# Fitting a nanobody to a bacterial recombinase

The nanobody covers a largely helical surface of its target, a bacterial recombinase, where hydrophobic side chains lie among acidic and basic ones. All structures and binding effects described here come from computation, and none has been measured.

Target sequence: MDDYEKFEAECEKRKNENHTFIIGFTRYLENKKLSQKTITKHVGNIDFYINDFLLYESPQEAAEGVTELNYFLGYWFIKKAMWASPTSIKENIASLKHFYSYMNKIGQVSAEELDEMKAEIKERKDDWIETVQRYDDLNIDMDDVWG

Starting nanobody: EVQLVESGGGLVQPGGSLRLSCAASGRIPTLRAMAWYRQAPGKGRELVAGITRYLLAEYADSVKGRFTISRDNAKNTLYLQMNSLRPEDTAVYYCAAASGPGYAGYFDNPSIYDYWGQGTLVTVSS

Residues are numbered sequentially along each chain, not by an antibody scheme. Substitutions are always in the binder, and each variant is compared with the parent, the best design so far.

## Variant 1

What do p.Ala57Thr and p.Glu58Lys do to affinity?

Prediction: They lower it sharply. In the parent's CDR2, Ala57 grazes target Gln36 and Glu58 rests against target Lys37. The variant has no reliable modelled placement. Repulsion between the two lysines is plausible, but the substitutions are not tested separately. The starting design remains the parent.

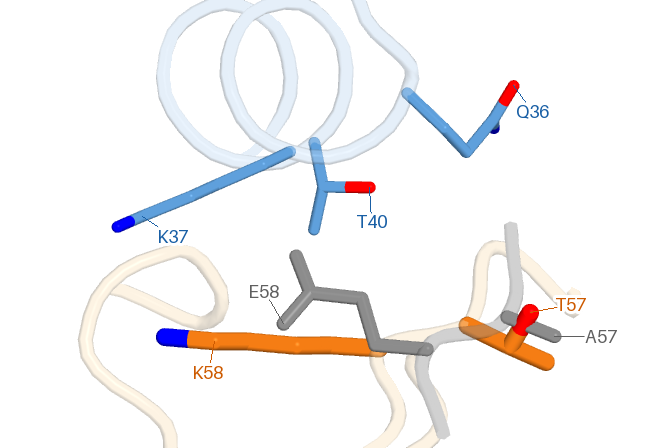
The p.Glu58Lys and p.Ala57Thr sites near target Gln36, Lys37 and Thr40, with old side chains gray, new ones orange and target residues blue. Each close-up shows one of several predicted models, with close polar atoms joined by dashes; the description keeps to bonds found in a majority of the models.

## Variant 2

Suppose someone swaps in p.Tyr54Asn. Is that an upgrade for binding?

Prediction: No, a severe downgrade. Tyr54 in CDR2 lies against target His19, Ile22, Val43 and Asp47, and hydrogen-bonds to that aspartate. With asparagine, no convincing complex emerges. Asparagine can form hydrogen bonds too, but it is probably too short and polar to cover the same patch.

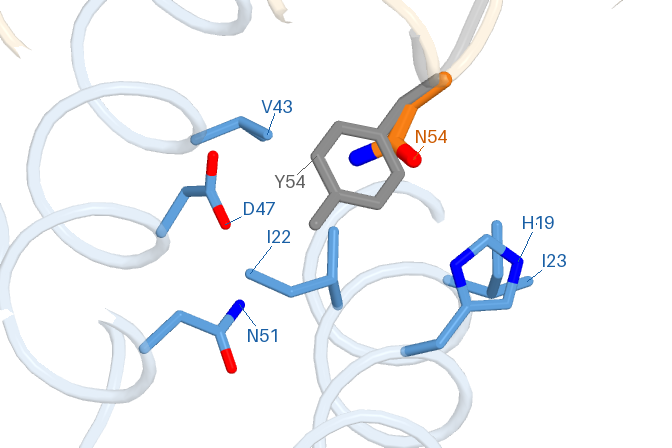
The p.Tyr54Asn variant laid onto the parent's pose, with target His19, Ile22, Val43 and Asp47.

## Variant 3

Relative to the parent, is the variant with p.Leu56Phe and p.Tyr103Phe a tighter or a looser binder?

Prediction: Much looser. Leu56 in CDR2 nestles against target Ile39 and Val43, while Tyr103 in CDR3 meets target Gly44 and hydrogen-bonds to Asp47. The variant's placement is uncertain. Phenylalanine adds bulk at 56 and lacks the hydrogen-bonding hydroxyl at 103, and either change could be responsible.

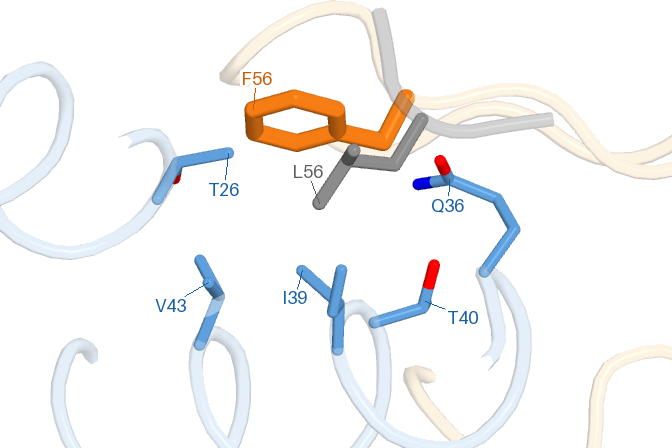
The p.Leu56Phe site with target Thr26, Ile39, Thr40 and Val43.

## Variant 4

In which direction, if any, does binding move with p.Leu56Ala and p.Ala104Thr?

Prediction: Steeply downward. The parent sets Leu56 against target Ile39 and Val43, and CDR3's Ala104 against target Gly44. The variant finds no dependable fit. Alanine may leave a gap at 56, or branched threonine may sit awkwardly at 104.

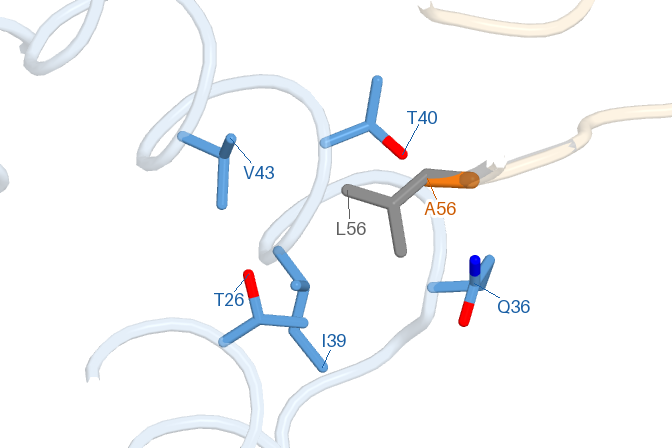
The p.Leu56Ala site, laid onto the parent's pose, with target Ile39, Thr40 and Val43.

## Variant 5

With p.Arg32Tyr, p.Ala33Gly and p.Asn109Tyr, is binding tightened or loosened?

Prediction: Greatly loosened, by the look of it. Arg32 in CDR1 forms a salt bridge with target Asp52, whereas binder Ala33 and Asn109 make no lasting contact. The variant cannot be placed reliably. Losing the charge pair is a likely cost, though the other two substitutions could also disturb their loops.

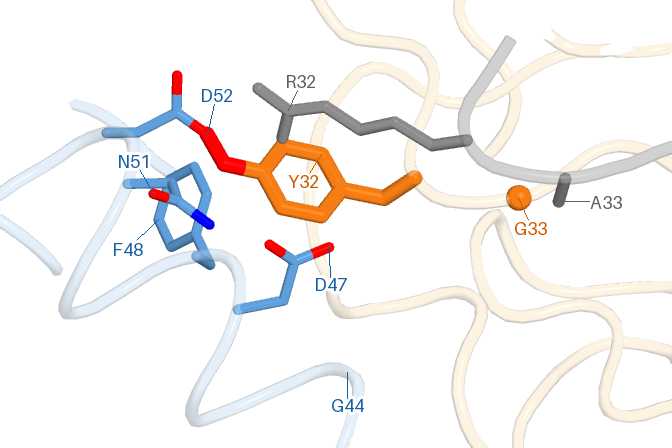
The p.Arg32Tyr and p.Ala33Gly sites with target Asp47, Phe48 and Asp52.

## Variant 6

Does binding survive p.Arg53Tyr and p.Ala104Gln intact?

Prediction: Yes, and it improves. In CDR2, Arg53's salt bridge to target Asp47 gives way to a tyrosine that only brushes target His19. In CDR3, Ala104 meets target Gly44, while the longer glutamine reaches target Trp83. That salt bridge appears dispensable, but this pair alone cannot show which substitution helps. Both pass into the new parent.

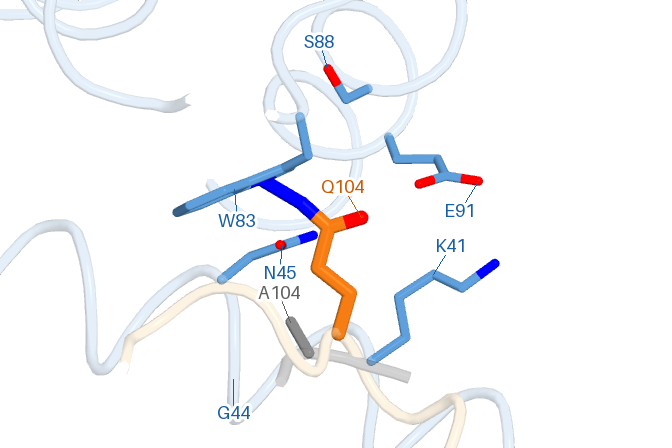
The p.Ala104Gln site with target Lys41, Gly44, Asn45 and Trp83.

## Variant 7

What happens to affinity with p.Tyr53Met, p.Tyr54Leu and p.Glu58Arg?

Prediction: It falls a long way. The parent's Tyr53 and Glu58 only skim target His19 and Lys37, respectively, while its Tyr54 packs broadly and hydrogen-bonds to target Asp47. No trustworthy arrangement is found for the variant. Given variant 2, losing Tyr54 is the leading suspect, although arginine near target Lys37 may add repulsion.

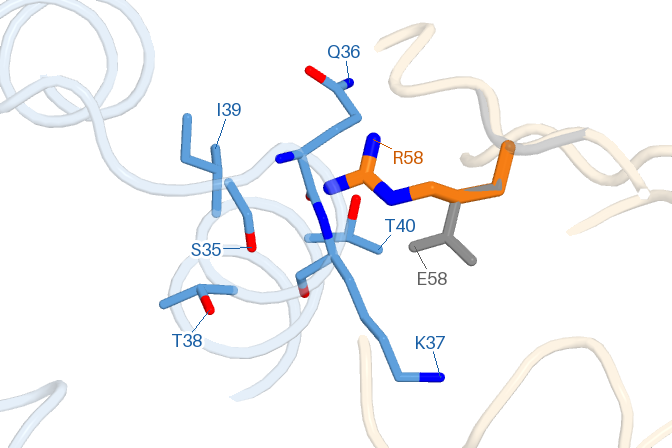
The p.Glu58Arg site, laid onto the parent's pose, with target Gln36, Lys37 and Thr40.

## Variant 8

Would swapping in p.Phe107Ser be an upgrade for binding?

Prediction: No, a downgrade. Phe107 in CDR3 leans on target Thr40, and serine keeps no steady hold on the target. The large ring probably supplies packing that a small polar side chain cannot. The parent keeps Phe107.

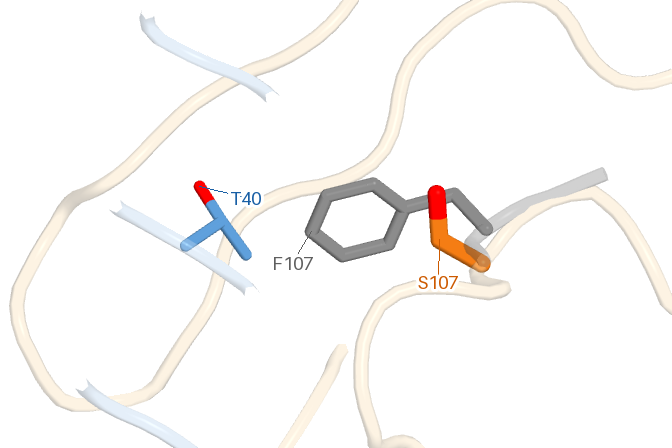
The p.Phe107Ser site with target Thr40.

## Variant 9

Is the p.Gln104Ala variant a tighter or a looser binder than the parent?

Prediction: Neither; affinity is about the same. Restoring alanine trades contact with target Trp83 for contact with target Gly44. This variant differs from the start only by p.Arg53Tyr, so that substitution probably accounts for the gain in variant 6, although its faint contact does not explain why. The parent keeps Gln104.

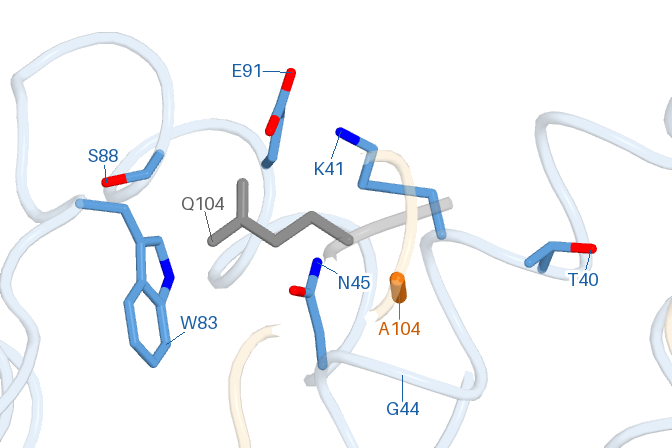
The p.Gln104Ala site with target Gly44, Asn45 and Trp83.

## Variant 10

For p.Arg32Ser with p.Pro101Leu, what is the direction of any change in binding?

Prediction: Downward, by a wide margin. In this parent, Arg32 pairs with both Asp47 and Asp52 of the target, and CDR3's Pro101 sits against target Phe48 and Trp83. The variant has no well-defined position on the target. Serine removes a charge and leucine removes proline's backbone constraint, so either or both may matter.

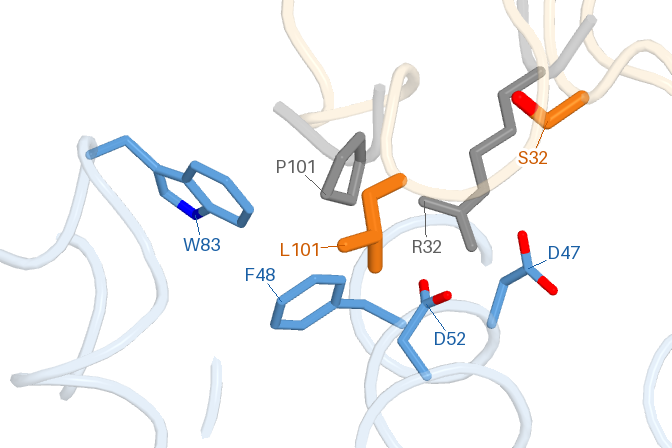
The p.Pro101Leu and p.Arg32Ser sites with target Asp47, Phe48, Asp52 and Trp83.

## Variant 11

Do p.Glu58Gln, p.Gly105Asp and p.Tyr106Ile tighten or loosen binding?

Prediction: They appear to tighten it. Gln58 settles against target Lys37, which the parent's glutamate only grazes. In CDR3, Gly105 lightly touches target Lys37 and Lys41, and aspartate keeps just the latter contact. Ile106 loses tyrosine's slight contact with target Lys41, while binder Gln104 now packs against that lysine.

An acidic residue near Lys41 may help, but no substitution can be credited alone. All three are carried forward.

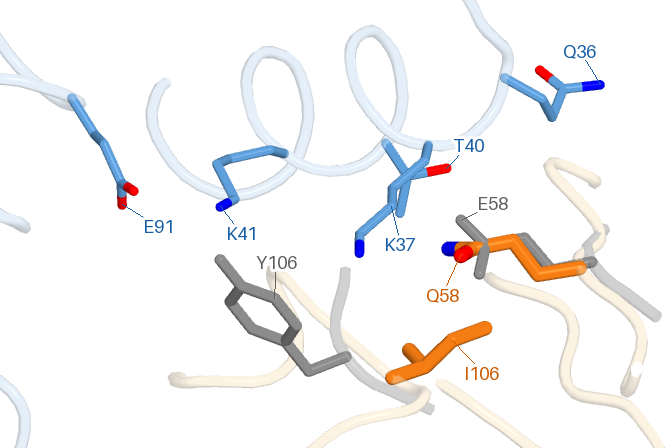
The p.Glu58Gln and p.Tyr106Ile sites with target Lys37, Lys41 and Glu91.

## Variant 12

Does binding come through p.Ile106Phe intact?

Prediction: Yes, and it strengthens. Ile106 has no lasting partner on the target, whereas phenylalanine lies against target Trp83. Binder Asp105 also gains a hydrogen bond to Trp83. Aromatic rings pack well together, and this pairing may help position the neighbouring aspartate. This variant becomes the parent.

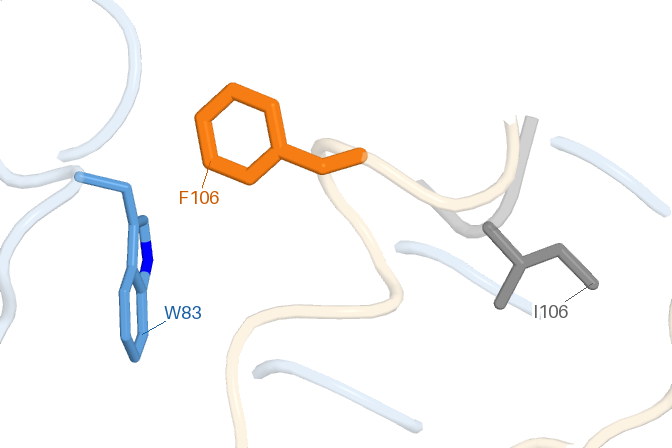
The p.Ile106Phe site with target Trp83, the previous binder laid onto the new pose.

## Variant 13

What does p.Leu56Gln do to affinity?

Prediction: It lowers it greatly. The parent's Leu56 fits against target Ile39, Thr40 and Val43, and with glutamine no reliable complex is modelled. A polar amide probably suits this mostly hydrophobic patch poorly. Variants 3 and 4, though less clear-cut, suggest that size and shape may matter too.

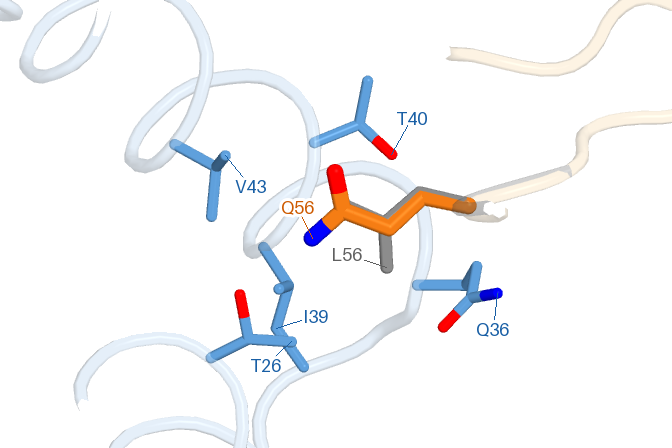
The p.Leu56Gln variant laid onto the parent's pose, with target Ile39, Thr40 and Val43.

## Variant 14

Suppose p.Tyr53Phe and p.Leu56His go in together. Is that an upgrade?

Prediction: No, a major downgrade. The parent's Tyr53 just reaches target His19, and its Leu56 covers target Ile39, Thr40 and Val43. Where the variant sits is unresolved. Histidine's polar ring is the likelier cause, in line with variant 13, but losing the hydroxyl at 53 may contribute.

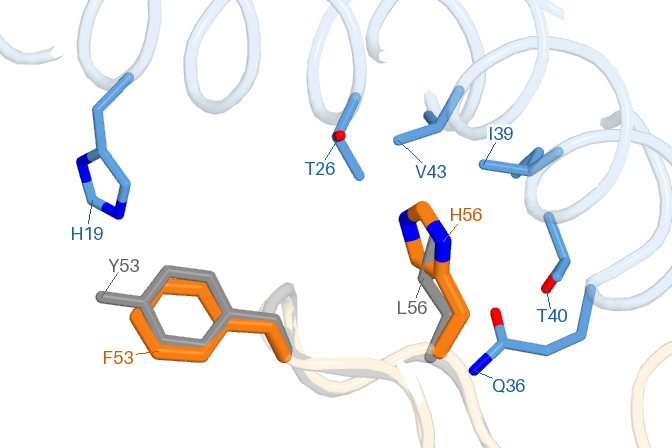
The p.Leu56His and p.Tyr53Phe sites, laid onto the parent's pose, with target His19, Ile39 and Val43.

## Variant 15

With p.Pro101Val and p.Gln104Thr, is the binder tighter or looser than the parent?

Prediction: Far looser. Valine retains proline's contacts with target Phe48 and Trp83. Threonine still meets target Lys41 and Gly44 and adds a backbone hydrogen bond with Lys41, but loses glutamine's hydrogen bonds to target Asn45 and the Gly44 backbone. Binder Asp105 and Phe106 both let go of Trp83.

Binder Arg32 gains a salt bridge to target Asp47 and binder Leu56 reaches target Thr26, apparently without compensating. A shift in CDR3, caused by either substitution, could explain the result.

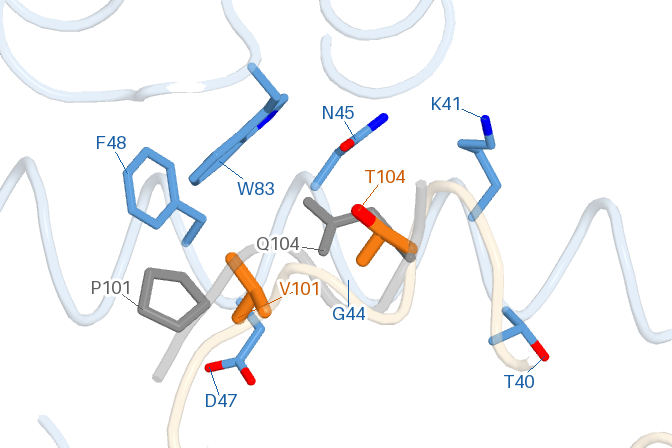
The p.Gln104Thr and p.Pro101Val sites with target Lys41, Gly44, Asn45, Phe48 and Trp83.

## Variant 16

Which way, if any, does binding move with p.Thr52Leu and p.Phe106Met?

Prediction: Strongly downward. In CDR2, Leu52 presses on target Thr40, which threonine only brushes, while binder Leu56 exchanges target Thr40 for Thr26. Binder Tyr103 gains packing against target Asp47. Met106, however, loses phenylalanine's contact with target Trp83, and binder Asp105 loses its packing and hydrogen bond there too. Releasing Trp83 is a plausible cause, as is crowding in CDR2. Neither substitution is kept.

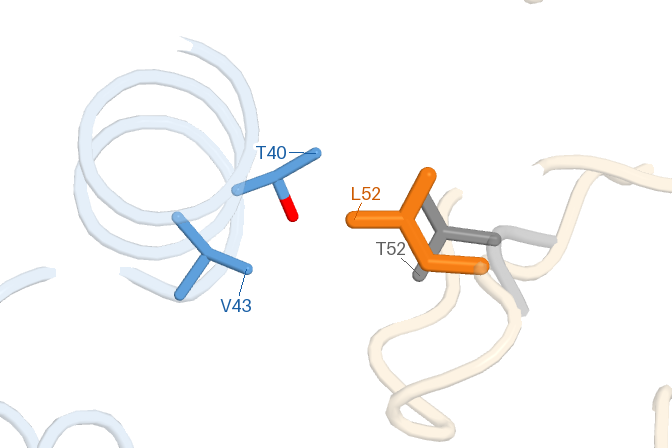
The p.Thr52Leu site with target Thr40 and Val43.

## The resulting design

Variant 12 is the best overall, with a confidently modelled interface and far better predicted binding than the start. Its net substitutions are p.Arg53Tyr, p.Glu58Gln, p.Ala104Gln, p.Gly105Asp and p.Tyr106Phe.

Final sequence: EVQLVESGGGLVQPGGSLRLSCAASGRIPTLRAMAWYRQAPGKGRELVAGITYYLLAQYADSVKGRFTISRDNAKNTLYLQMNSLRPEDTAVYYCAAASGPGYQDFFDNPSIYDYWGQGTLVTVSS

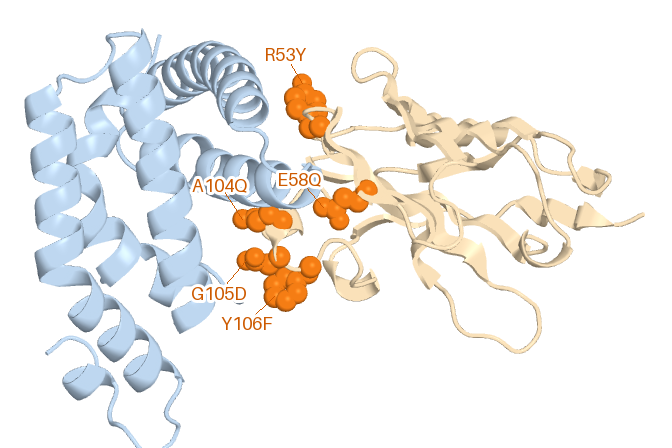
The whole final complex, with the target pale blue, the binder pale orange and side chains that differ from the start as orange spheres.

## What this target wants from a binder

In CDR2, the predictions favor tyrosine at 54, covering target His19, Ile22 and Val43 and bonding to Asp47, and leucine at 56, against target Ile39, Thr40 and Val43. In CDR3, they favor phenylalanine over isoleucine at 106, beside target Trp83, and over serine at 107. Single substitutions support each of these choices. Tyrosine also appears preferable to arginine at 53.

Other preferences are less certain because they rest on combined substitutions. They include binder Arg32 opposite target Asp52, neutral Gln58 beside target Lys37, Pro101 against target Phe48 and Trp83, and Tyr103 bonding to target Asp47. In the final model, binder Asp105 pairs with target Lys41 and bonds to Trp83, despite the like charge of target Glu91 nearby. Binder Gln104 bonds to target Gly44 and Asn45, although alanine does about as well in an earlier parent.

The predictions argue against a small polar residue at 54 or 107 and a polar one at 56. More tentatively, they discourage resizing Leu56, adding positive charge at 58, removing it at 32, or pulling CDR3 away from target Trp83.